An antibody Fv against a bacterial glutaredoxin

This site on a glutaredoxin from a Deltaproteobacteria bacterium asks a binder to handle charge and hydrophobic surface together. An acidic helix face and a loop with adjacent aspartates lie near arginines and a partly nonpolar patch. Covering a carboxylate strips away its water, a cost that well-placed polar partners must repay.

Target sequence: MARVTMYTTTVCPFCMQAKRLLRERGISYEEINVETDASLRDEMISRAAGRRTVPQIFIDDAHVGGYVELRALADRGGLAHLP

Starting Fv: VH: QVQLQQSDAELVKPGASVKISCKASGYTFTYPFIHWVKQKPEQGLEWIGYIFPKNGNTKYNEKFKGKATLTADKSSSTAYMQLNSLTSEDSAVYFCKMGPFAYWGQGTTLTVSS VL: DIVMTQSQKFMSTSLGNRVSVTCKASQNVFNFLAWFQQKPGQSPKTLIYSATNRHSGVPDRFTGSGSGTDFTLTINNVQSEDLAEYFCQQYFSSPHTFGGGTKLEIK

Co-folded model of the target and the binder:
Amino acid sequence: MARVTMYTTTVCPFCMQAKRLLRERGISYEEINVETDASLRDEMISRAAGRRTVPQIFIDDAHVGGYVELRALADRGGLAHLP
Amino acid sequence: QVQLQQSDAELVKPGASVKISCKASGYTFTYPFIHWVKQKPEQGLEWIGYIFPKNGNTKYNEKFKGKATLTADKSSSTAYMQLNSLTSEDSAVYFCKMGPFAYWGQGTTLTVSS
Amino acid sequence: DIVMTQSQKFMSTSLGNRVSVTCKASQNVFNFLAWFQQKPGQSPKTLIYSATNRHSGVPDRFTGSGSGTDFTLTINNVQSEDLAEYFCQQYFSSPHTFGGGTKLEIK
């Protein structure tokens, strides 16, 4: 099972950048598209402490944030332990 | 109001098993993970593992593999932890909590008498 | 495993003072750090998450600072109800691990 979870919508430039960042590092992720499912959007908002924007990224249940936060974490070596 | 209500204290003999419950209310049970923590006065706090009620996926601290089994029942909004082959080292207060840091249950005291 | 060290096991202070509880991680945990308060005979209560964010209902006098390996919980204007034990926890890497605790006495 992938340890990274990303909530997305279909047309989402920051989601594309986040996916590219993970793929370039060989990190698997589970994508949850919330565009047409209100319950998945509510799930994201609840787990992301009320944040409504995409992407929202988690390692297991630890909330990383969006693309900017993921990139900052990656630049500091915080993804090096992920398969 | 988020609440995690745990089952009552247990007094059991060595070798037995016990199942501690954690009933959730005030939020959507399937959204966060449920974590379990052991507390002993002289050994502090130890993370046991988590379960994701949405799909039943678990992760365990290596120290507790084979000792603890985590399950969840979505229909009753209740998480469970079973502890097997009890010894005096298992005597402790056990907590469930919502997510990696948020709301804690009230704790369940387990006493394993010799 | 990532070891969380709280070097002060006991601290004593007076009402109104400022006190700082420290926590050191054996490895970089970035900002995946929480602080808990546990009063005698009670379950823990979450004070701080993500190193610096106050949890809902936590008074302004509790602040978290630090990142990486060195973290501090600061209690300004200490009140009598702050008599408790304070723990840090990292949730960056499994197993999640806790500091040994710091017991605060109010004199």

All structures and changes in binding described here are computed from modelled interfaces, and none is measured. Numbering is sequential along each chain. H: and L: mark the heavy and light chains, and residues without a prefix belong to the target.

Initially, H:Tyr31 and H:Lys54 meet the helix carrying Glu43, while H:Phe33, H:His35, H:Tyr50 and H:Pro100 gather around Asp60 and Asp61. Light-chain aromatics cover Ala62, Leu73 and His81. Each variant is made from, and compared with, the best design so far, called the reference.

1. H:Y31H leaves predicted binding essentially unchanged. In CDR-H1, the tyrosine lies against Asp42, Glu43 and Ser46 and hydrogen-bonds to the Ser39 backbone. Histidine covers the same helix face but bonds to Ser46 instead, apparently an even trade. The starting design remains the reference.

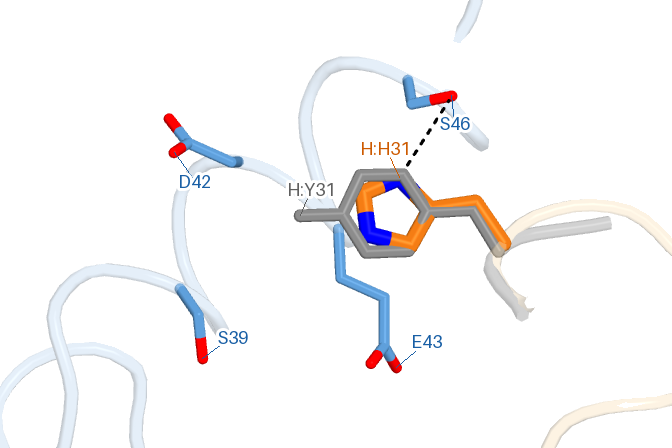
H:Y31H beside Ser39, Asp42, Glu43 and Ser46, with the old side chain gray, the new one orange and target residues blue. These views use one predicted model apiece and draw its polar contacts as dashes; the text counts only contacts that most of the models share.

2. L:F92G sharply reduces predicted binding. The CDR-L3 phenylalanine rests against His81, and with glycine the model cannot place the Fv reliably. Losing the ring's surface and loosening the loop could both contribute. The phenylalanine stays.

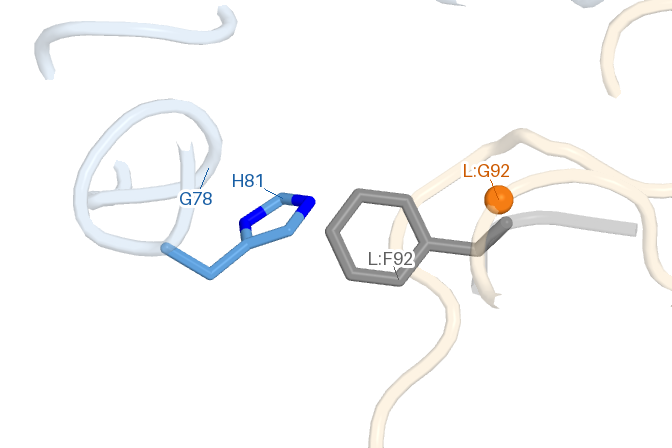
L:F92G with Gly78 and His81.

3. With H:H35D, computed binding goes down steeply. H:His35 of CDR-H1 hydrogen-bonds to Asp61, whereas the variant has no dependable pose. Aspartate would replace a hydrogen-bond donor with a negative charge facing another, a likely reason for the loss, and it is not kept.

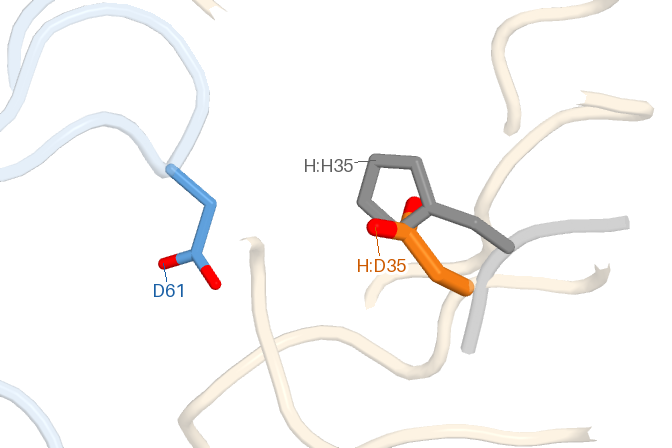
H:H35D with Asp61.

4. H:Y50F is expected to enhance affinity greatly. Either ring at this CDR-H2 position lies against Asp60, but with phenylalanine, H:Lys59 gains a salt bridge to that aspartate. Removing the hydroxyl may give the lysine and carboxylate room to pair, so the benefit seems to come through a neighbour. This variant becomes the reference.

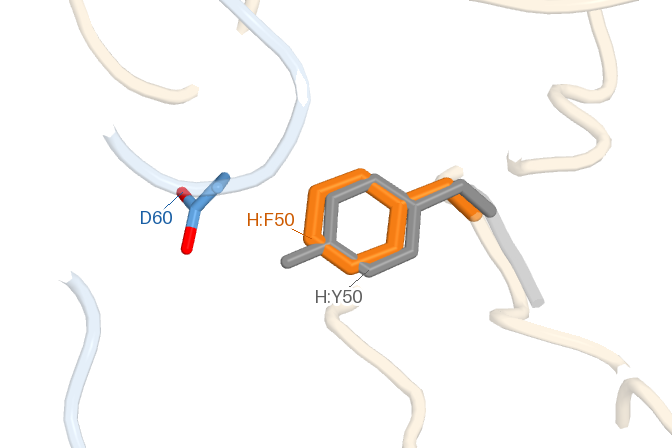
H:Y50F with Asp60.

5. H:F33R makes computed binding go down markedly. The CDR-H1 phenylalanine lies across Asp60 and Asp61, which might seem to invite a cation, yet arginine yields no reliable complex. Its length may fit poorly here, and Arg47 is near enough that repulsion is possible. The reference stands.

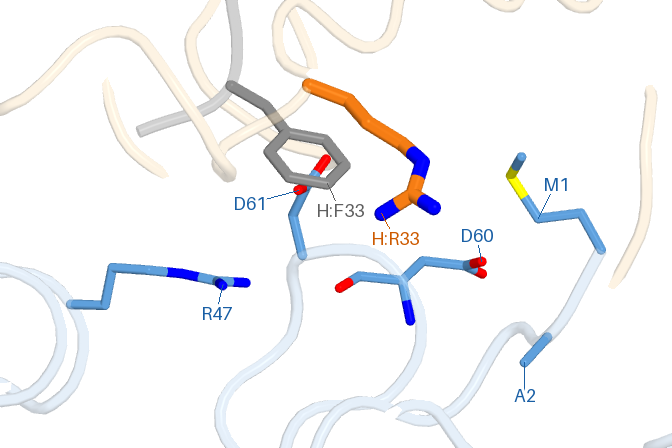
H:F33R with Arg47, Asp60 and Asp61.

6. Predicted binding is greatly reduced by H:K54G. The CDR-H2 lysine runs alongside Glu43 and forms a salt bridge with it, while glycine makes no lasting contact. This suggests that a long cationic side chain is an important anchor on the acidic helix. Lysine is retained.

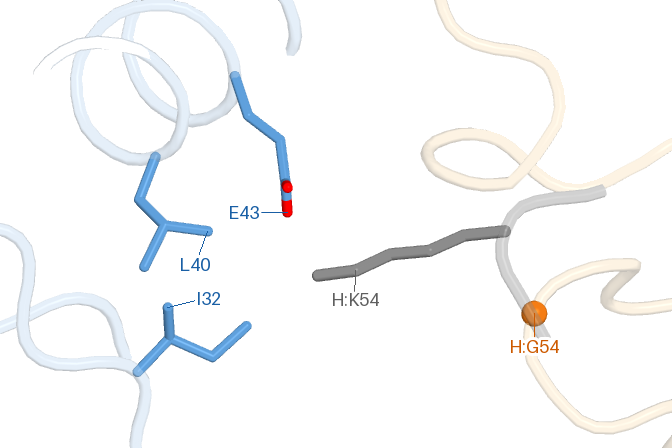
H:K54G with Ile32, Leu40 and Glu43.

7. H:F33W is expected to reduce affinity substantially. Tryptophan preserves the aromatic character of the ring over Asp60 and Asp61, but the model no longer settles on a binding mode. The indole is probably too bulky for this space, and it is discarded.

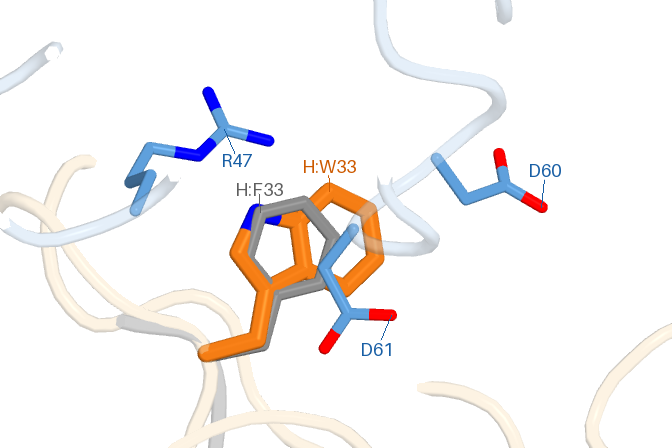
H:F33W with Arg47, Asp60 and Asp61.

8. Together, H:F50S, H:F52L and L:F92W greatly reduce predicted binding. H:Ser50 loses the contact with Asp60. In CDR-H2, H:Leu52 meets Met1, where phenylalanine grazed Arg47, and L:Trp92 keeps Gly78 but loses His81. The Fv shifts: H:Tyr31 leaves Ser39, Asp42 and Ser46 for Ile32, H:Thr28 takes over the Ser39 backbone hydrogen bond, and H:Pro32 meets Glu43. The loss cannot be assigned to any one substitution, and none is kept.

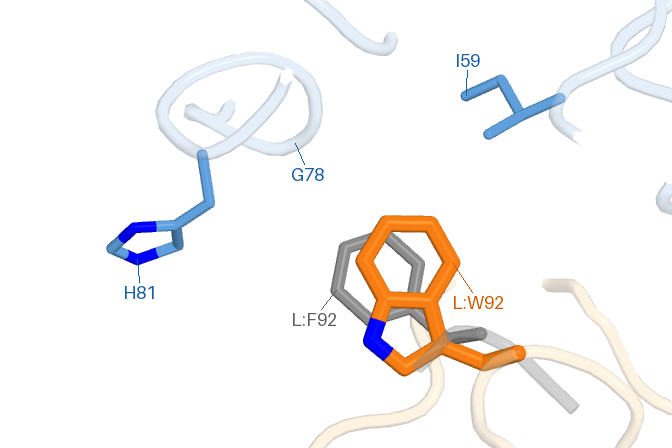
L:F92W with Ile59, Gly78 and His81.

9. Computed binding goes far down with H:F52S, H:K54G and L:Y91V. H:Ser52 and H:Gly54 make no stable contact, so the Glu43 salt bridge is gone, and L:Val91 of CDR-L3 only brushes Ala62, against which tyrosine sat. The pose shifts, again moving H:Tyr31 toward Ile32, and L:Tyr49 reaches Ala49. Since H:K54G alone causes a large loss, little can be concluded about the other two. The reference is retained.

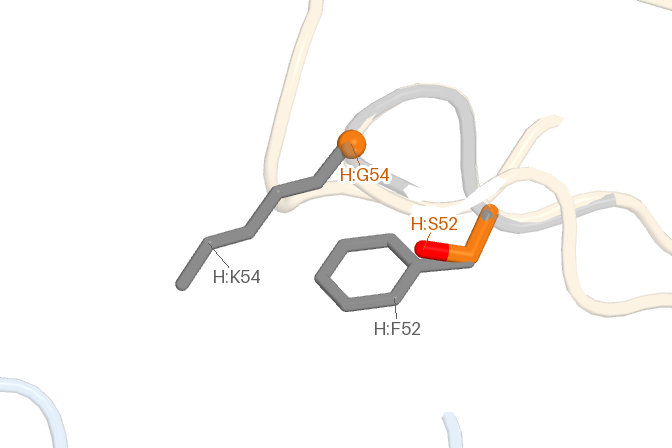
H:K54G and H:F52S, with the old binder laid onto the new pose and no target residue near enough to draw.

10. L:F32Y is expected to reduce affinity severely. This CDR-L1 phenylalanine sits against Ala62, Val64 and Leu73, and tyrosine leaves the pose uncertain. Its hydroxyl would plausibly be crowded among nonpolar side chains with no hydrogen-bond partner. Phenylalanine remains.

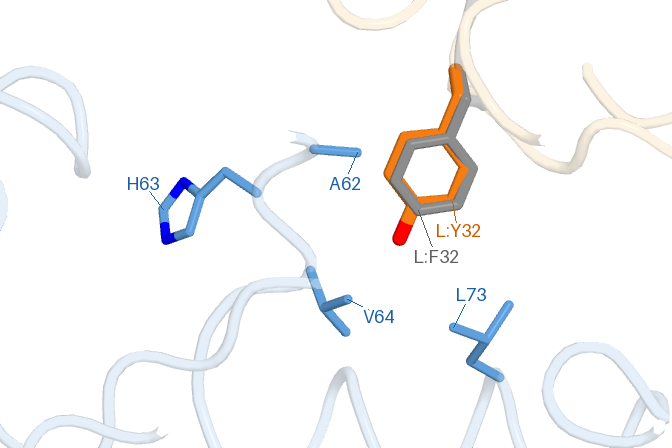
L:F32Y laid onto the earlier design's pose, with Ala62, His63, Val64 and Leu73.

11. Predicted binding is reduced by H:F52T. The phenylalanine only skims Arg47, and threonine has no persistent contact, but the neighbours rearrange. H:Tyr31, H:Pro32 and H:Phe33 now meet Arg47, while H:Tyr31 loses Asp42, Glu43 and its hydrogen bond to Ser39. The ring may therefore help position CDR-H1 despite touching little of the target, and it is kept.

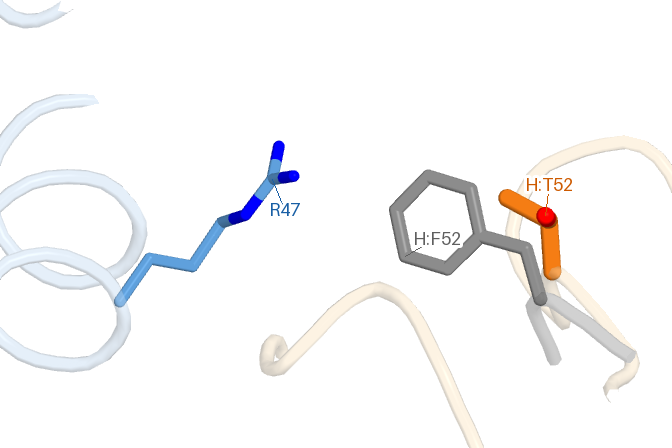
H:F52T with Arg47.

12. Combining H:F33P, H:F52M and H:N57E sends computed binding sharply down. The original residues touch the aspartate pair, Arg47 (lightly) and Met1, respectively, and the variant cannot be placed with confidence. Proline could distort CDR-H1, and glutamate adds negative charge to CDR-H2 near an acidic loop, but these possibilities cannot be separated. None is carried forward.

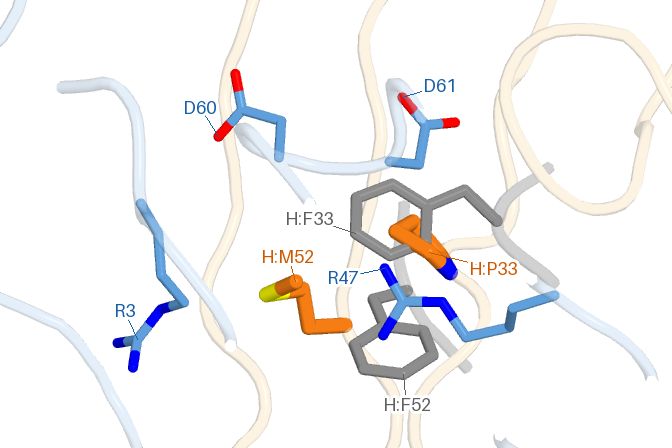
H:F33P and H:F52M with Arg3, Arg47, Asp60 and Asp61.

13. With L:H96R, predicted binding is improved. The CDR-L3 histidine makes no consistent contact, whereas arginine forms a salt bridge with Asp61. Greater reach and a dependable positive charge probably let it compensate a carboxylate that the Fv already covers. This variant is the new reference.

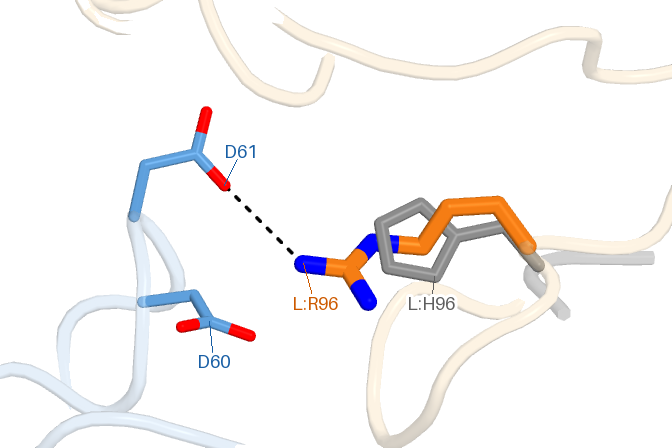
L:H96R with Asp60 and Asp61.

14. H:Y31S, H:P32S and L:F32L together are expected to reduce affinity greatly. H:Ser31 keeps only Glu43 of the tyrosine's partners. H:Ser32 grazes Ser46, where proline had no regular contact. L:Leu32 merely brushes Ala62 and His63, giving up Val64 and Leu73. Coverage thins on both the helix and the nonpolar patch, which probably explains the loss, though the shares are unknown. The reference stands.

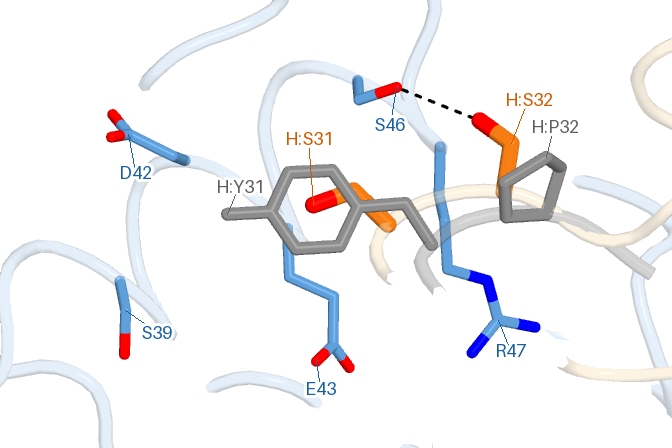
H:Y31S and H:P32S with Ser39, Asp42, Glu43, Ser46 and Arg47.

15. Computed binding goes up with H:Y31H, H:P32H and H:K54R. H:His31 loses the Ser39 hydrogen bond but still covers Asp42, Glu43 and Ser46. Unlike proline, H:His32 engages the helix, hydrogen-bonding to Ser46 and lying against Arg47. H:Arg54 preserves the Glu43 salt bridge and also reaches Leu40. H:Y31H alone was neutral in the starting design, which points toward the other two or the combination, but neither is tested alone. All three enter the reference.

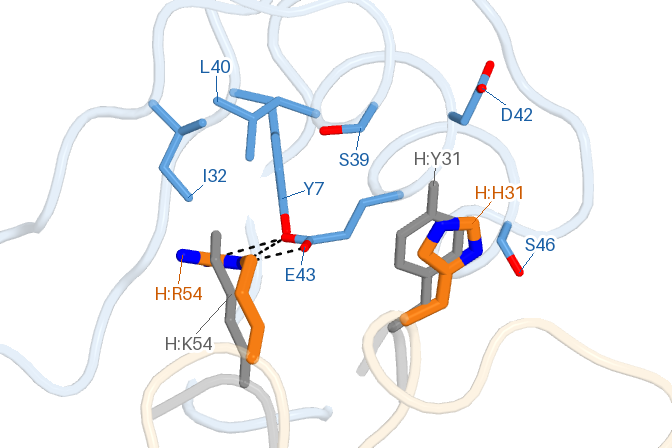
H:Y31H and H:K54R with Ser39, Leu40, Asp42, Glu43 and Ser46.

16. Predicted binding is reduced when H:F33K, H:N57L and L:R96I are combined. H:Lys33 touches Asp61 and hydrogen-bonds to the Asp60 backbone, but puts its charge near Arg47, which phenylalanine had contacted. H:Leu57 meets Met1 as asparagine did, and L:Ile96 gives up the Asp61 salt bridge. H:Phe50 also leaves Asp60, while L:Ser94 bonds to it and L:Phe32 gains Val64. Repulsion and the missing salt bridge plausibly outweigh these gains, and the variant is set aside.

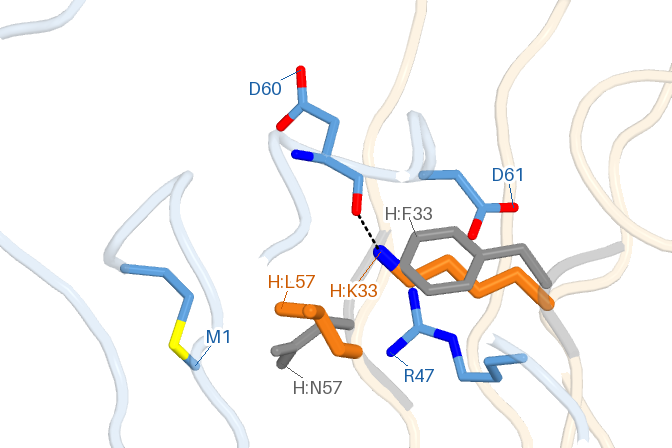
H:F33K and H:N57L with Met1, Arg47, Asp60 and Asp61.

17. H:F33V, H:P100F and L:Y91D together bring computed binding down steeply. H:Val33 retains only Asp61. In CDR-H3, H:Phe100 exchanges proline's close contact with Asp61 for glancing ones with Arg47, Ala49, Asp61 and His63. L:Asp91 loosens the contact with Ala62 and brings a carboxylate near Asp61. Although H:Phe52 gains contact with Arg47, the salt bridges from H:Lys59 and L:Arg96 both disappear. Disruption around the aspartates is the likely cause, with no single substitution isolated. None is kept.

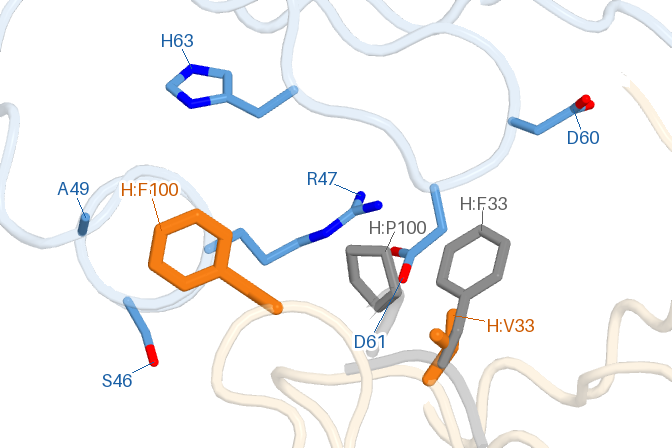
H:F33V and H:P100F with Arg47, Ala49, Asp60, Asp61 and His63.

18. H:F33H leaves predicted binding about the same. Histidine stays against Asp61 but loses the phenylalanine's contacts with Arg47 and Asp60. The contacts do not explain why this costs so little, though a compact, flat ring may be what the position mainly needs. The reference is unchanged.

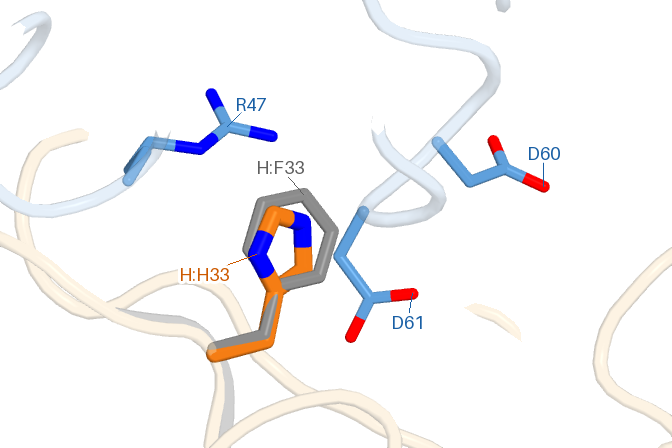
H:F33H with Arg47, Asp60 and Asp61.

The best design overall is variant 15, carrying H:Y31H, H:P32H, H:Y50F, H:K54R and L:H96R. Its predicted binding is greatly improved over the start, and its interface is modelled with confidence.

Final Fv: VH: QVQLQQSDAELVKPGASVKISCKASGYTFTHHFIHWVKQKPEQGLEWIGFIFPRNGNTKYNEKFKGKATLTADKSSSTAYMQLNSLTSEDSAVYFCKMGPFAYWGQGTTLTVSS VL: DIVMTQSQKFMSTSLGNRVSVTCKASQNVFNFLAWFQQKPGQSPKTLIYSATNRHSGVPDRFTGSGSGTDFTLTINNVQSEDLAEYFCQQYFSSPRTFGGGTKLEIK

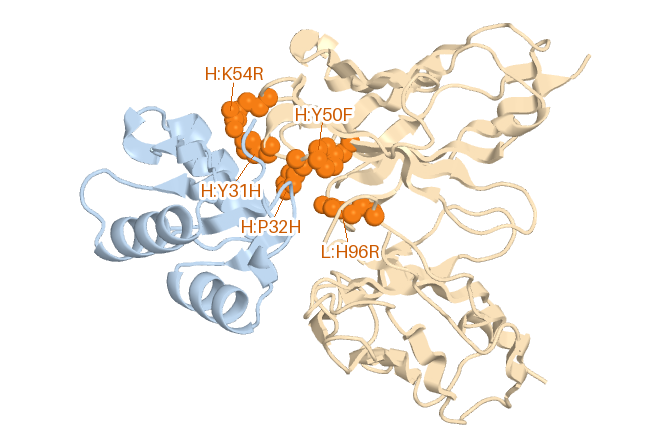
The whole final complex, with the target pale blue, the binder pale orange and side chains that differ from the start as orange spheres.

The predictions favor a binder that gives Asp60 and Asp61 well-placed partners: salt bridges from H:Lys59 and L:Arg96, a hydrogen bond from H:His35, and phenylalanine rather than tyrosine at H:50. H:Pro100 adds close contact, and H:33 suits a modest ring, either phenylalanine or histidine. Positive charge is not welcome everywhere, as variants with arginine or lysine at H:33 show, and H:Lys59 itself still lies close to Arg3.

On the helix, the predictions favor a long cation at H:54 for Glu43, tyrosine or histidine at H:31, and a supporting phenylalanine at H:52. Histidine at H:32 fits against Ser46, although its support comes only from a combination. The light chain does best with its aromatics intact, especially L:Phe32 on the nonpolar patch and L:Phe92 against His81. L:Phe30 and L:Tyr91 complete that surface but are not tested individually. The changes to avoid are acidic side chains near the aspartates, extra bulk at H:33, a hydroxyl on L:Phe32, and trimming away the side chains that anchor the helix and His81.